Q: A lone cysteine sits in a loop among the helices and strands of this site on a CopG family transcriptional regulator from Bacillaceae. The target sequence is: MIEGKGLGGKRVHRVNVSLTNKQAFKLNRLGTACNMKPTTLAAVLIEKGLNDDRLVSELQKEYCTEKAYRVIVVNNSGELNYVLSGREDIT

The starting design, a 68-residue minibinder, is: SDSDELLINIFPIEKDGKIHYIVNVKYDEDSNISKRKLRRIARRVLREFGIDPSTASIKLIPEKDKNQ

Predicted structure:
Amino acid sequence: MIEGKGLGGKRVHRVNVSLTNKQAFKLNRLGTACNMKPTTLAAVLIEKGLNDDRLVSELQKEYCTEKAYRVIVVNNSGELNYVLSGREDIT
Amino acid sequence: SDSDELLINIFPIEKDGKIHYIVNVKYDEDSNISKRKLRRIARRVLREFGIDPSTASIKLIPEKDKNQ
């Protein structure tokens, strides 16, 4: 529907996520407190998490098993970007 | 395993009407990655962001614990 290069808020991709009852409750309750629909708050949380270099570091420490797939975190103007290490950068 | 983790901070600054970039490469001091390799990685990253490496000053910052 909305193109990936579109300027309509940049939320043109969907990822299906199954939530536990506890997660759904927290999302709904915090959404109400923040005047946000749960879907909007979920997008905000994902954005904040993906822009949190400490969280990204912890995720890679816990789950990354292949060095070539490790991302280099680049902070450009306060937004984190990810560049793959790649085999040629590992030695 | 986390010793190969990198964090690159890119800061634009204006100097004499021109834009220059300060690029801090934070790396684990226990890493086996050479300083020459770290600079090569930084230049690759700059080019991916459309930044001419000749306009950047790359600083290598060793850190003991990147989770501070």
């Amino acid at each position: 529907m909305i193109e990936g290069k579109g300027l309509g808020g940049k939320r043109v991709h969907r990822v299906n996520v199954s939530l536990t009852n506890k997660q759904a409750f927290k999302l709904n309750r915090l959404g109400t407190a923040c005047n946000m629909k749960p879907t909007t708050l979920a997008a905000v949380l994902i954005e904040k998490g993906l822009n949190d270099d400490r969280l990204v570091s912890e995720l890679q420490k816990e789950y990354c098993t292949e060095k070539a797939y490790r991302v280099i975190v680049v902070n450009n103007s306060g937004e984190l970007n990810y560049v793959l290490s790649g085999r040629e950068d590992i030695t | 395993s986390d010793s190969d983790e990198l964090l690159i901070n890119i800061f634009p600054i204006e100097k004499d009407g021109k834009i220059h970039y300060i690029v801090n490469v934070k790396y684990d001091e226990d890493s086996n990655i050479s300083k020459r390799k770290l600079r090569r990685i930084a230049r690759r990253v700059l080019r991916e962001f459309g930044i001419d490496p000749s306009t950047a000053s790359i600083k290598l910052i060793p850190e003991k614990d990147k989770n501070q």

How do they meet?

A: The complexes are computed models, and every binding outcome is a prediction drawn from them. The binder's first strand, L6 to I10, pairs backbone to backbone with target V73 and N75. Its first helix covers target V74 and V83 and reaches D89, while its N-terminal loop lies along target S57, K61, K67 and R70.

Q: Should binder mutations E5K and I19P go into affinity maturation together?

A: They are optional; predicted binding seems unaffected. In the loop, E5 hydrogen-bonds to target S57, which lysine only grazes. Position 19, on the second strand, has no lasting target contact either way. The starting design remains the parent, the best design so far.

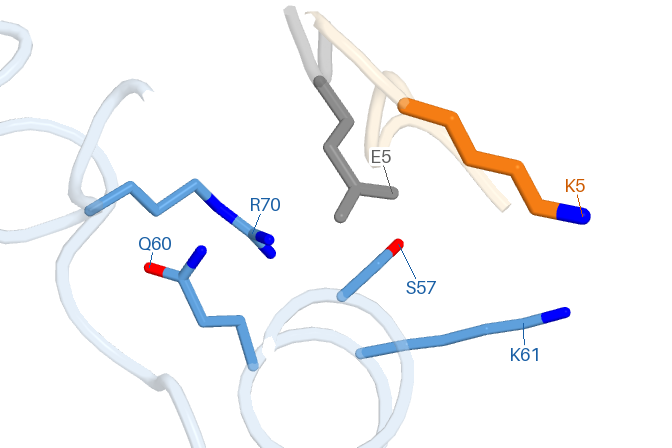
E5K, with the old side chain gray, the new one orange, and target S57, Q60, K61 and R70 blue. Here and below, any dashes link polar atoms that lie close in one sampled model; a bond that most other predictions lack is treated as absent in the text.

Q: What's the likely effect of S3F?

A: Likely no real change, so the parent stays. The loop serine has no steady partner, and phenylalanine rests against target Q60 and R70, but the added contact brings no clear benefit.

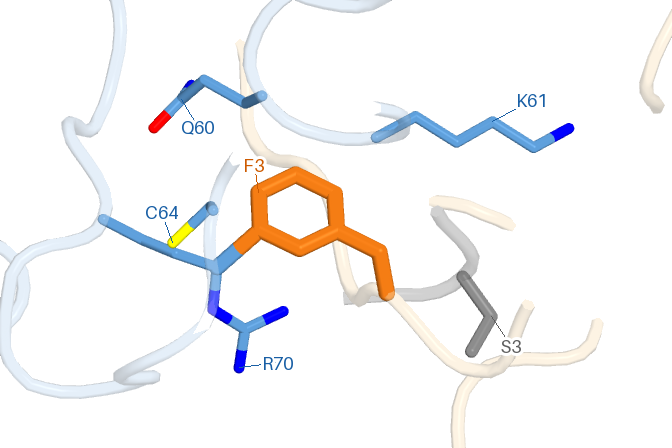
S3F near target Q60, K61 and R70, with the old binder overlaid on the new pose.

Q: Assume E48M is introduced. Is binding predicted to drop?

A: No, it's predicted to stay level, and the mutation is left out. On the first helix, methionine settles against target V83, which glutamate only brushes. Binder R44 loses its hydrogen bond to the target L84 backbone, perhaps cancelling any gain.

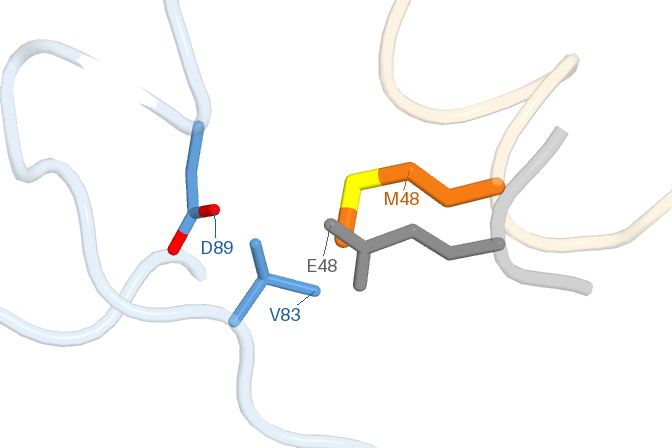
E48M beside target V83 and D89.

Q: How would you classify binding with E5Y: increased, decreased or unchanged?

A: Increased, by prediction, and this candidate becomes the parent. Where glutamate engages target S57, tyrosine lies against target D53 and R54 and hydrogen-bonds to D53. Binder E63 also gains a salt bridge to target R54. These gains apparently outweigh a lost salt bridge to target K67 and a lost backbone bond to target V73.

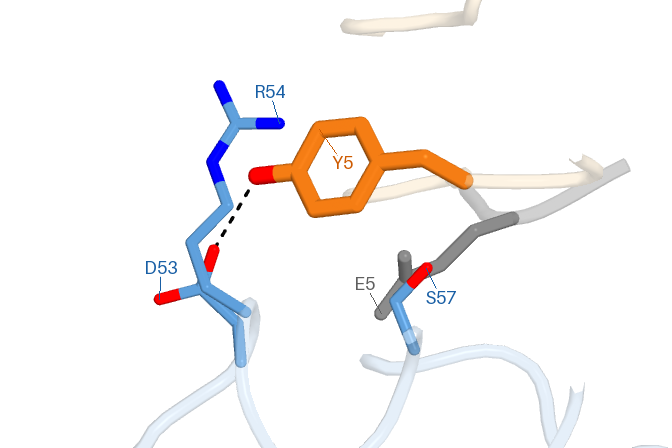
E5Y near target D53, R54 and S57, with the old binder overlaid on the new pose.

Q: Does L7I bring stronger binding than the parent's?

A: No, predicted binding weakens, so leucine stays. On the first strand it touches target D53 and V73, whereas isoleucine keeps only D53. Binder Y5 also lets go of target D53 and R54, suggesting that branching close to the backbone here disturbs the neighbouring loop.

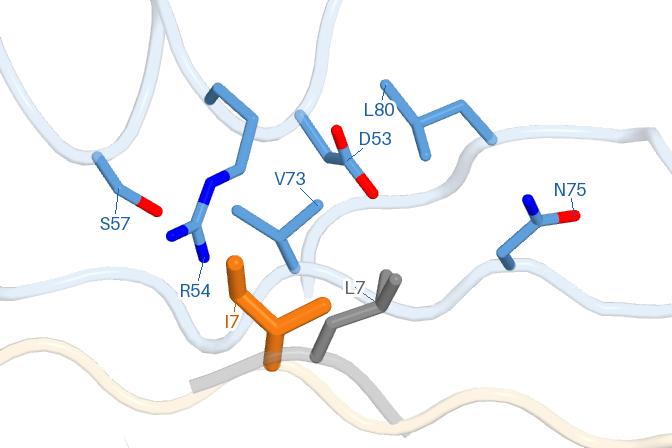
L7I among target D53, R54, V73 and N75.

Q: How would you characterise the impact of Y5K with N9I on the bound state?

A: The modelled complex is destabilised, and neither is kept. Lysine skims target S57 and gives up D53 and R54. On the strand, isoleucine touches target N75 but cannot make asparagine's side-chain hydrogen bond to it. Either loss could be responsible.

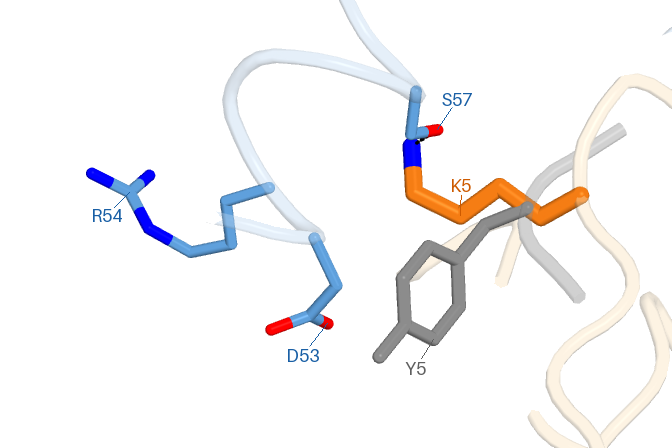
Y5K beside target D53, R54 and S57.

Q: Should S3F go into affinity maturation now that the parent carries Y5?

A: Yes; it seems to boost predicted binding, and it joins the parent. Serine only grazes target K61, while the ring lies against target Q60, K61 and R70, whose long side chains offer nonpolar surface. Binder D28 gains a salt bridge to target R54. Since S3F is neutral in the starting design, Y5 may position the loop so that the ring becomes useful.

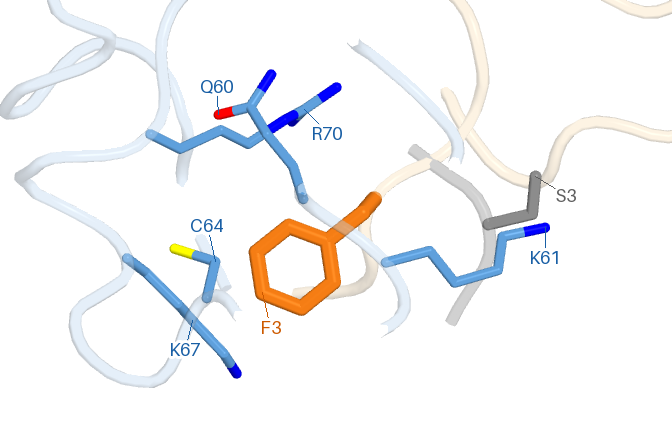
S3F among target Q60, K61, C64 and R70.

Q: What's the likely effect of Y5S with N9H?

A: Likely a loss in binding, so the parent stands. Serine hydrogen-bonds to target S57 instead of D53, and histidine touches target N75 without asparagine's hydrogen bond. The salt bridges to target R54 also disappear. The two mutations' effects cannot be separated.

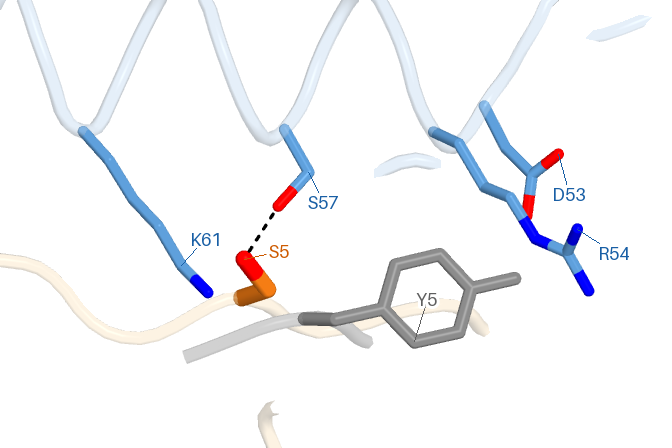
Y5S near target D53, R54 and S57.

Q: Suppose Y5T is introduced alone. Is binding predicted to drop?

A: Yes, it's predicted to drop, and tyrosine stays. Threonine keeps contact with target S57 but loses D53 and R54, and the salt bridges to R54 go too. Its hydroxyl probably sits on too short a side chain to stand in for tyrosine's.

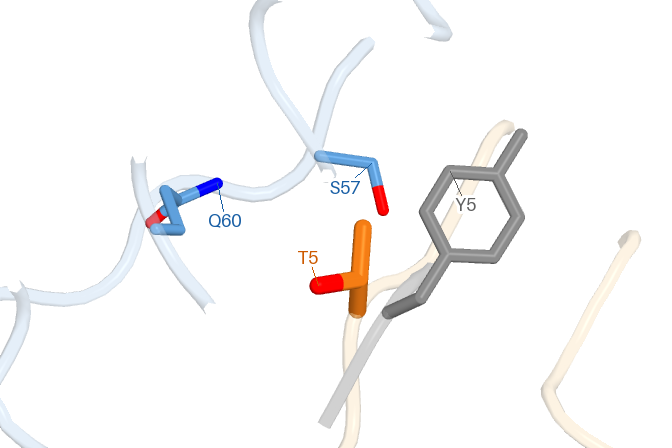
Y5T near target S57 and Q60, with the old binder overlaid on the new pose.

Q: Is binding increased, decreased or unchanged with Y5F?

A: Greatly decreased in the prediction, so this candidate is set aside. Phenylalanine lacks only the hydroxyl, yet it leaves target D53 and R54 and scarcely meets S57. The salt bridges to target R54 vanish again. The hydrogen bond to D53 seems to hold the whole ring in place.

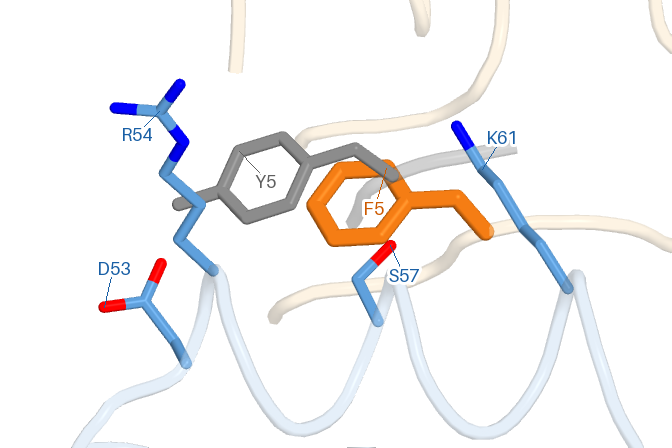
Y5F beside target D53, R54 and S57.

Q: Does F3M with L7G bind more strongly than the parent?

A: No, predicted binding weakens sharply, and both are dropped. Methionine retains phenylalanine's partners and adds target C64. Glycine loses leucine's packing against target D53 and V73, and binder N9 loses its bond to target N75. A bare, flexible residue in the pairing strand is the likelier cause, though neither mutation is tested alone.

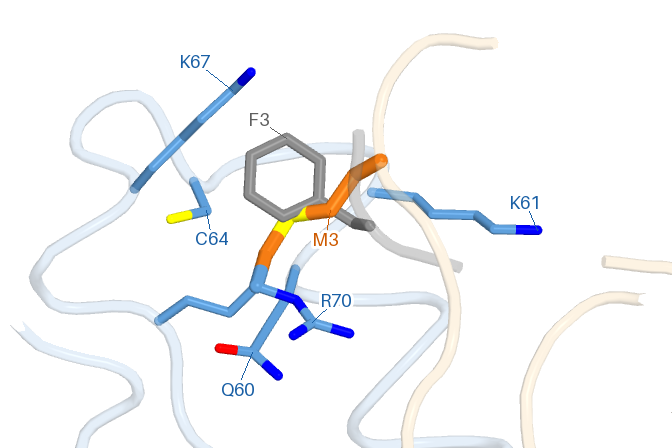
F3M among target Q60, K61, C64 and R70.

Q: What do D4S and D28P together do to the bound state?

A: They are predicted to destabilise it, so the parent stays. Loop position 4 hardly touches the target either way, but proline on the second strand removes D28's salt bridge to target R54. Binder Y5 also loses target D53. New salt bridges from binder D2 to target K67 and R70 apparently fail to compensate.

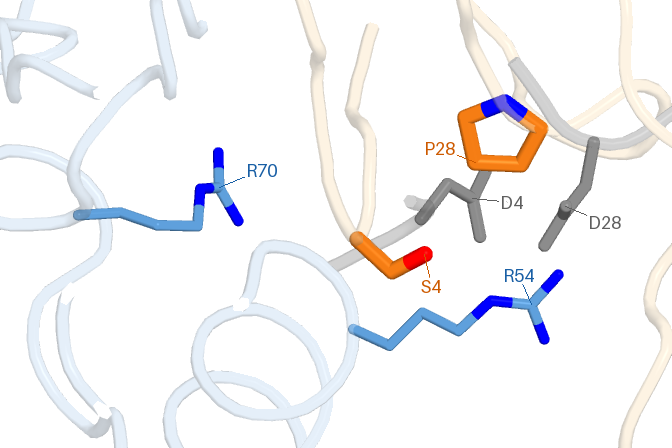
D4S and D28P with target R54 and R70.

Q: Should K37R go into affinity maturation?

A: It is optional; predicted binding seems unaffected, and it is not carried forward. On the first helix, lysine rests against target D89, while arginine hydrogen-bonds to the backbone of target E88 and D89. Bonds so near the target's chain end may be worth little.

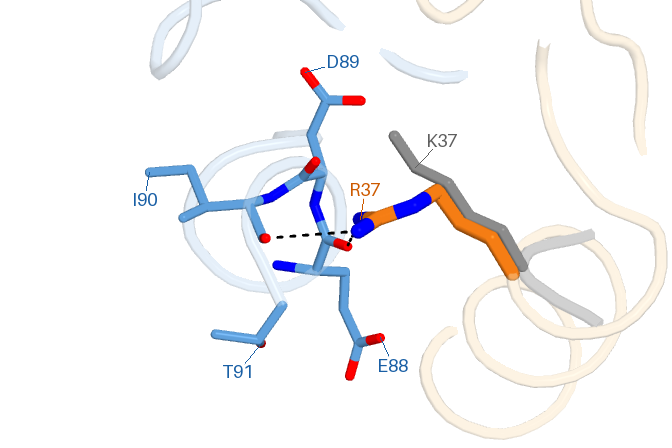
K37R beside target E88, D89 and T91.

Q: What's the likely effect of I8W?

A: Likely a loss in binding, so isoleucine stays. Both residues touch target I72 and V74 and pair with V73 and N75, so the local contacts don't explain it. Binder Y5, however, shifts from target D53 and R54 to I72 and S85, hinting that the bulk rearranges the interface.

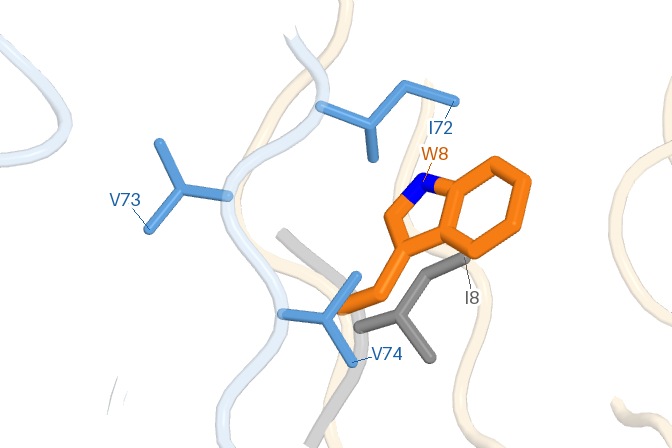
I8W against target I72, V73 and V74.

Q: Assume D4Y is introduced. Is binding predicted to drop?

A: No, it's predicted to rise, making this the new parent. Aspartate only brushes target S57 and R70. Tyrosine nestles among target Q60, K61, C64 and R70, and its backbone hydrogen-bonds to S57. Binder F3 cedes target Q60, but binder D2, F3 and L6 gain polar contacts, so the ring plausibly seats the whole loop.

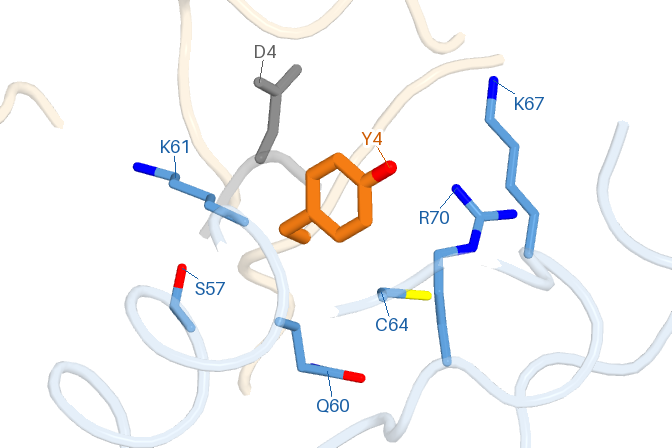
D4Y among target S57, Q60, K61, C64 and R70.

Q: How would you classify the effect of K37R on this parent?

A: Predicted binding is unchanged, and so is the parent. Lysine now only grazes target T91. Arginine lies against target D89 and hydrogen-bonds to its backbone, again without clear benefit.

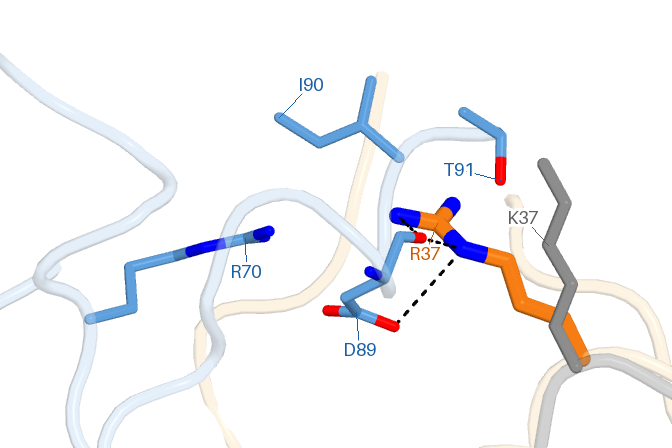
K37R near target D89, I90 and T91.

Q: Does K37T with K66I bring stronger binding than the parent's?

A: Yes, stronger binding is predicted, and both are kept. Threonine gives up lysine's faint contact with target T91. In the binder's C-terminal loop, isoleucine lightly touches target R54 and S57, where lysine has no steady partner. The backbones of binder Y4 and D65 gain hydrogen bonds to target Q60 and R54 respectively, though binder L7 leaves target D53. Removing positive charge near target R54 may help, but neither mutation can be credited alone.

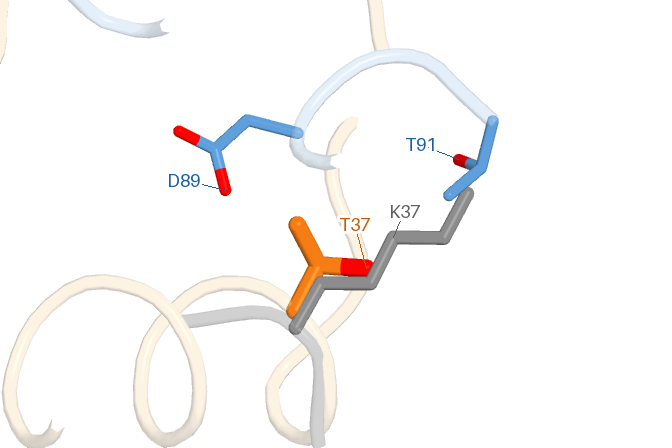
K37T near target D89 and T91.

Q: Which design is best overall?

A: The one carrying S3F, D4Y, E5Y, K37T and K66I. It is predicted to bind far better than the start, with a confidently modelled interface. Its sequence is: SDFYYLLINIFPIEKDGKIHYIVNVKYDEDSNISKRTLRRIARRVLREFGIDPSTASIKLIPEKDINQ

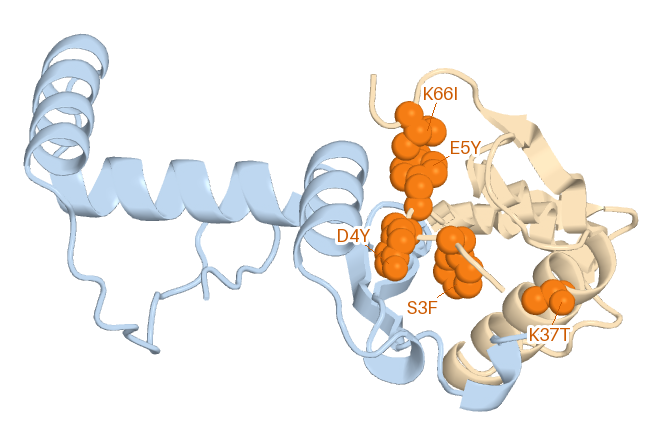
The final complex, with the target pale blue, the binder pale orange and side chains that differ from the start as orange spheres.

Q: What does this target want from a binder?

A: The predictions favour a paired strand with an aromatic loop beside it. On the binder's strand, L6, L7, I8 and I10 supply aliphatic side chains for target I72 to V74, and N9 hydrogen-bonds to target N75. Binder V45 and F49 add hydrophobic cover, though neither is varied. In the loop, the models favour tyrosine at 5, with the reach and hydroxyl for target D53; tyrosine at 4, against target Q60, K61, C64 and R70; and phenylalanine at 3 once Y5 is present.

They disfavour replacing or dislodging binder Y5, isoleucine at 7, tryptophan at 8 and, less certainly, glycine at 7 or proline at 28. Extra contacts from arginine at 37 or methionine at 48 bring no predicted gain.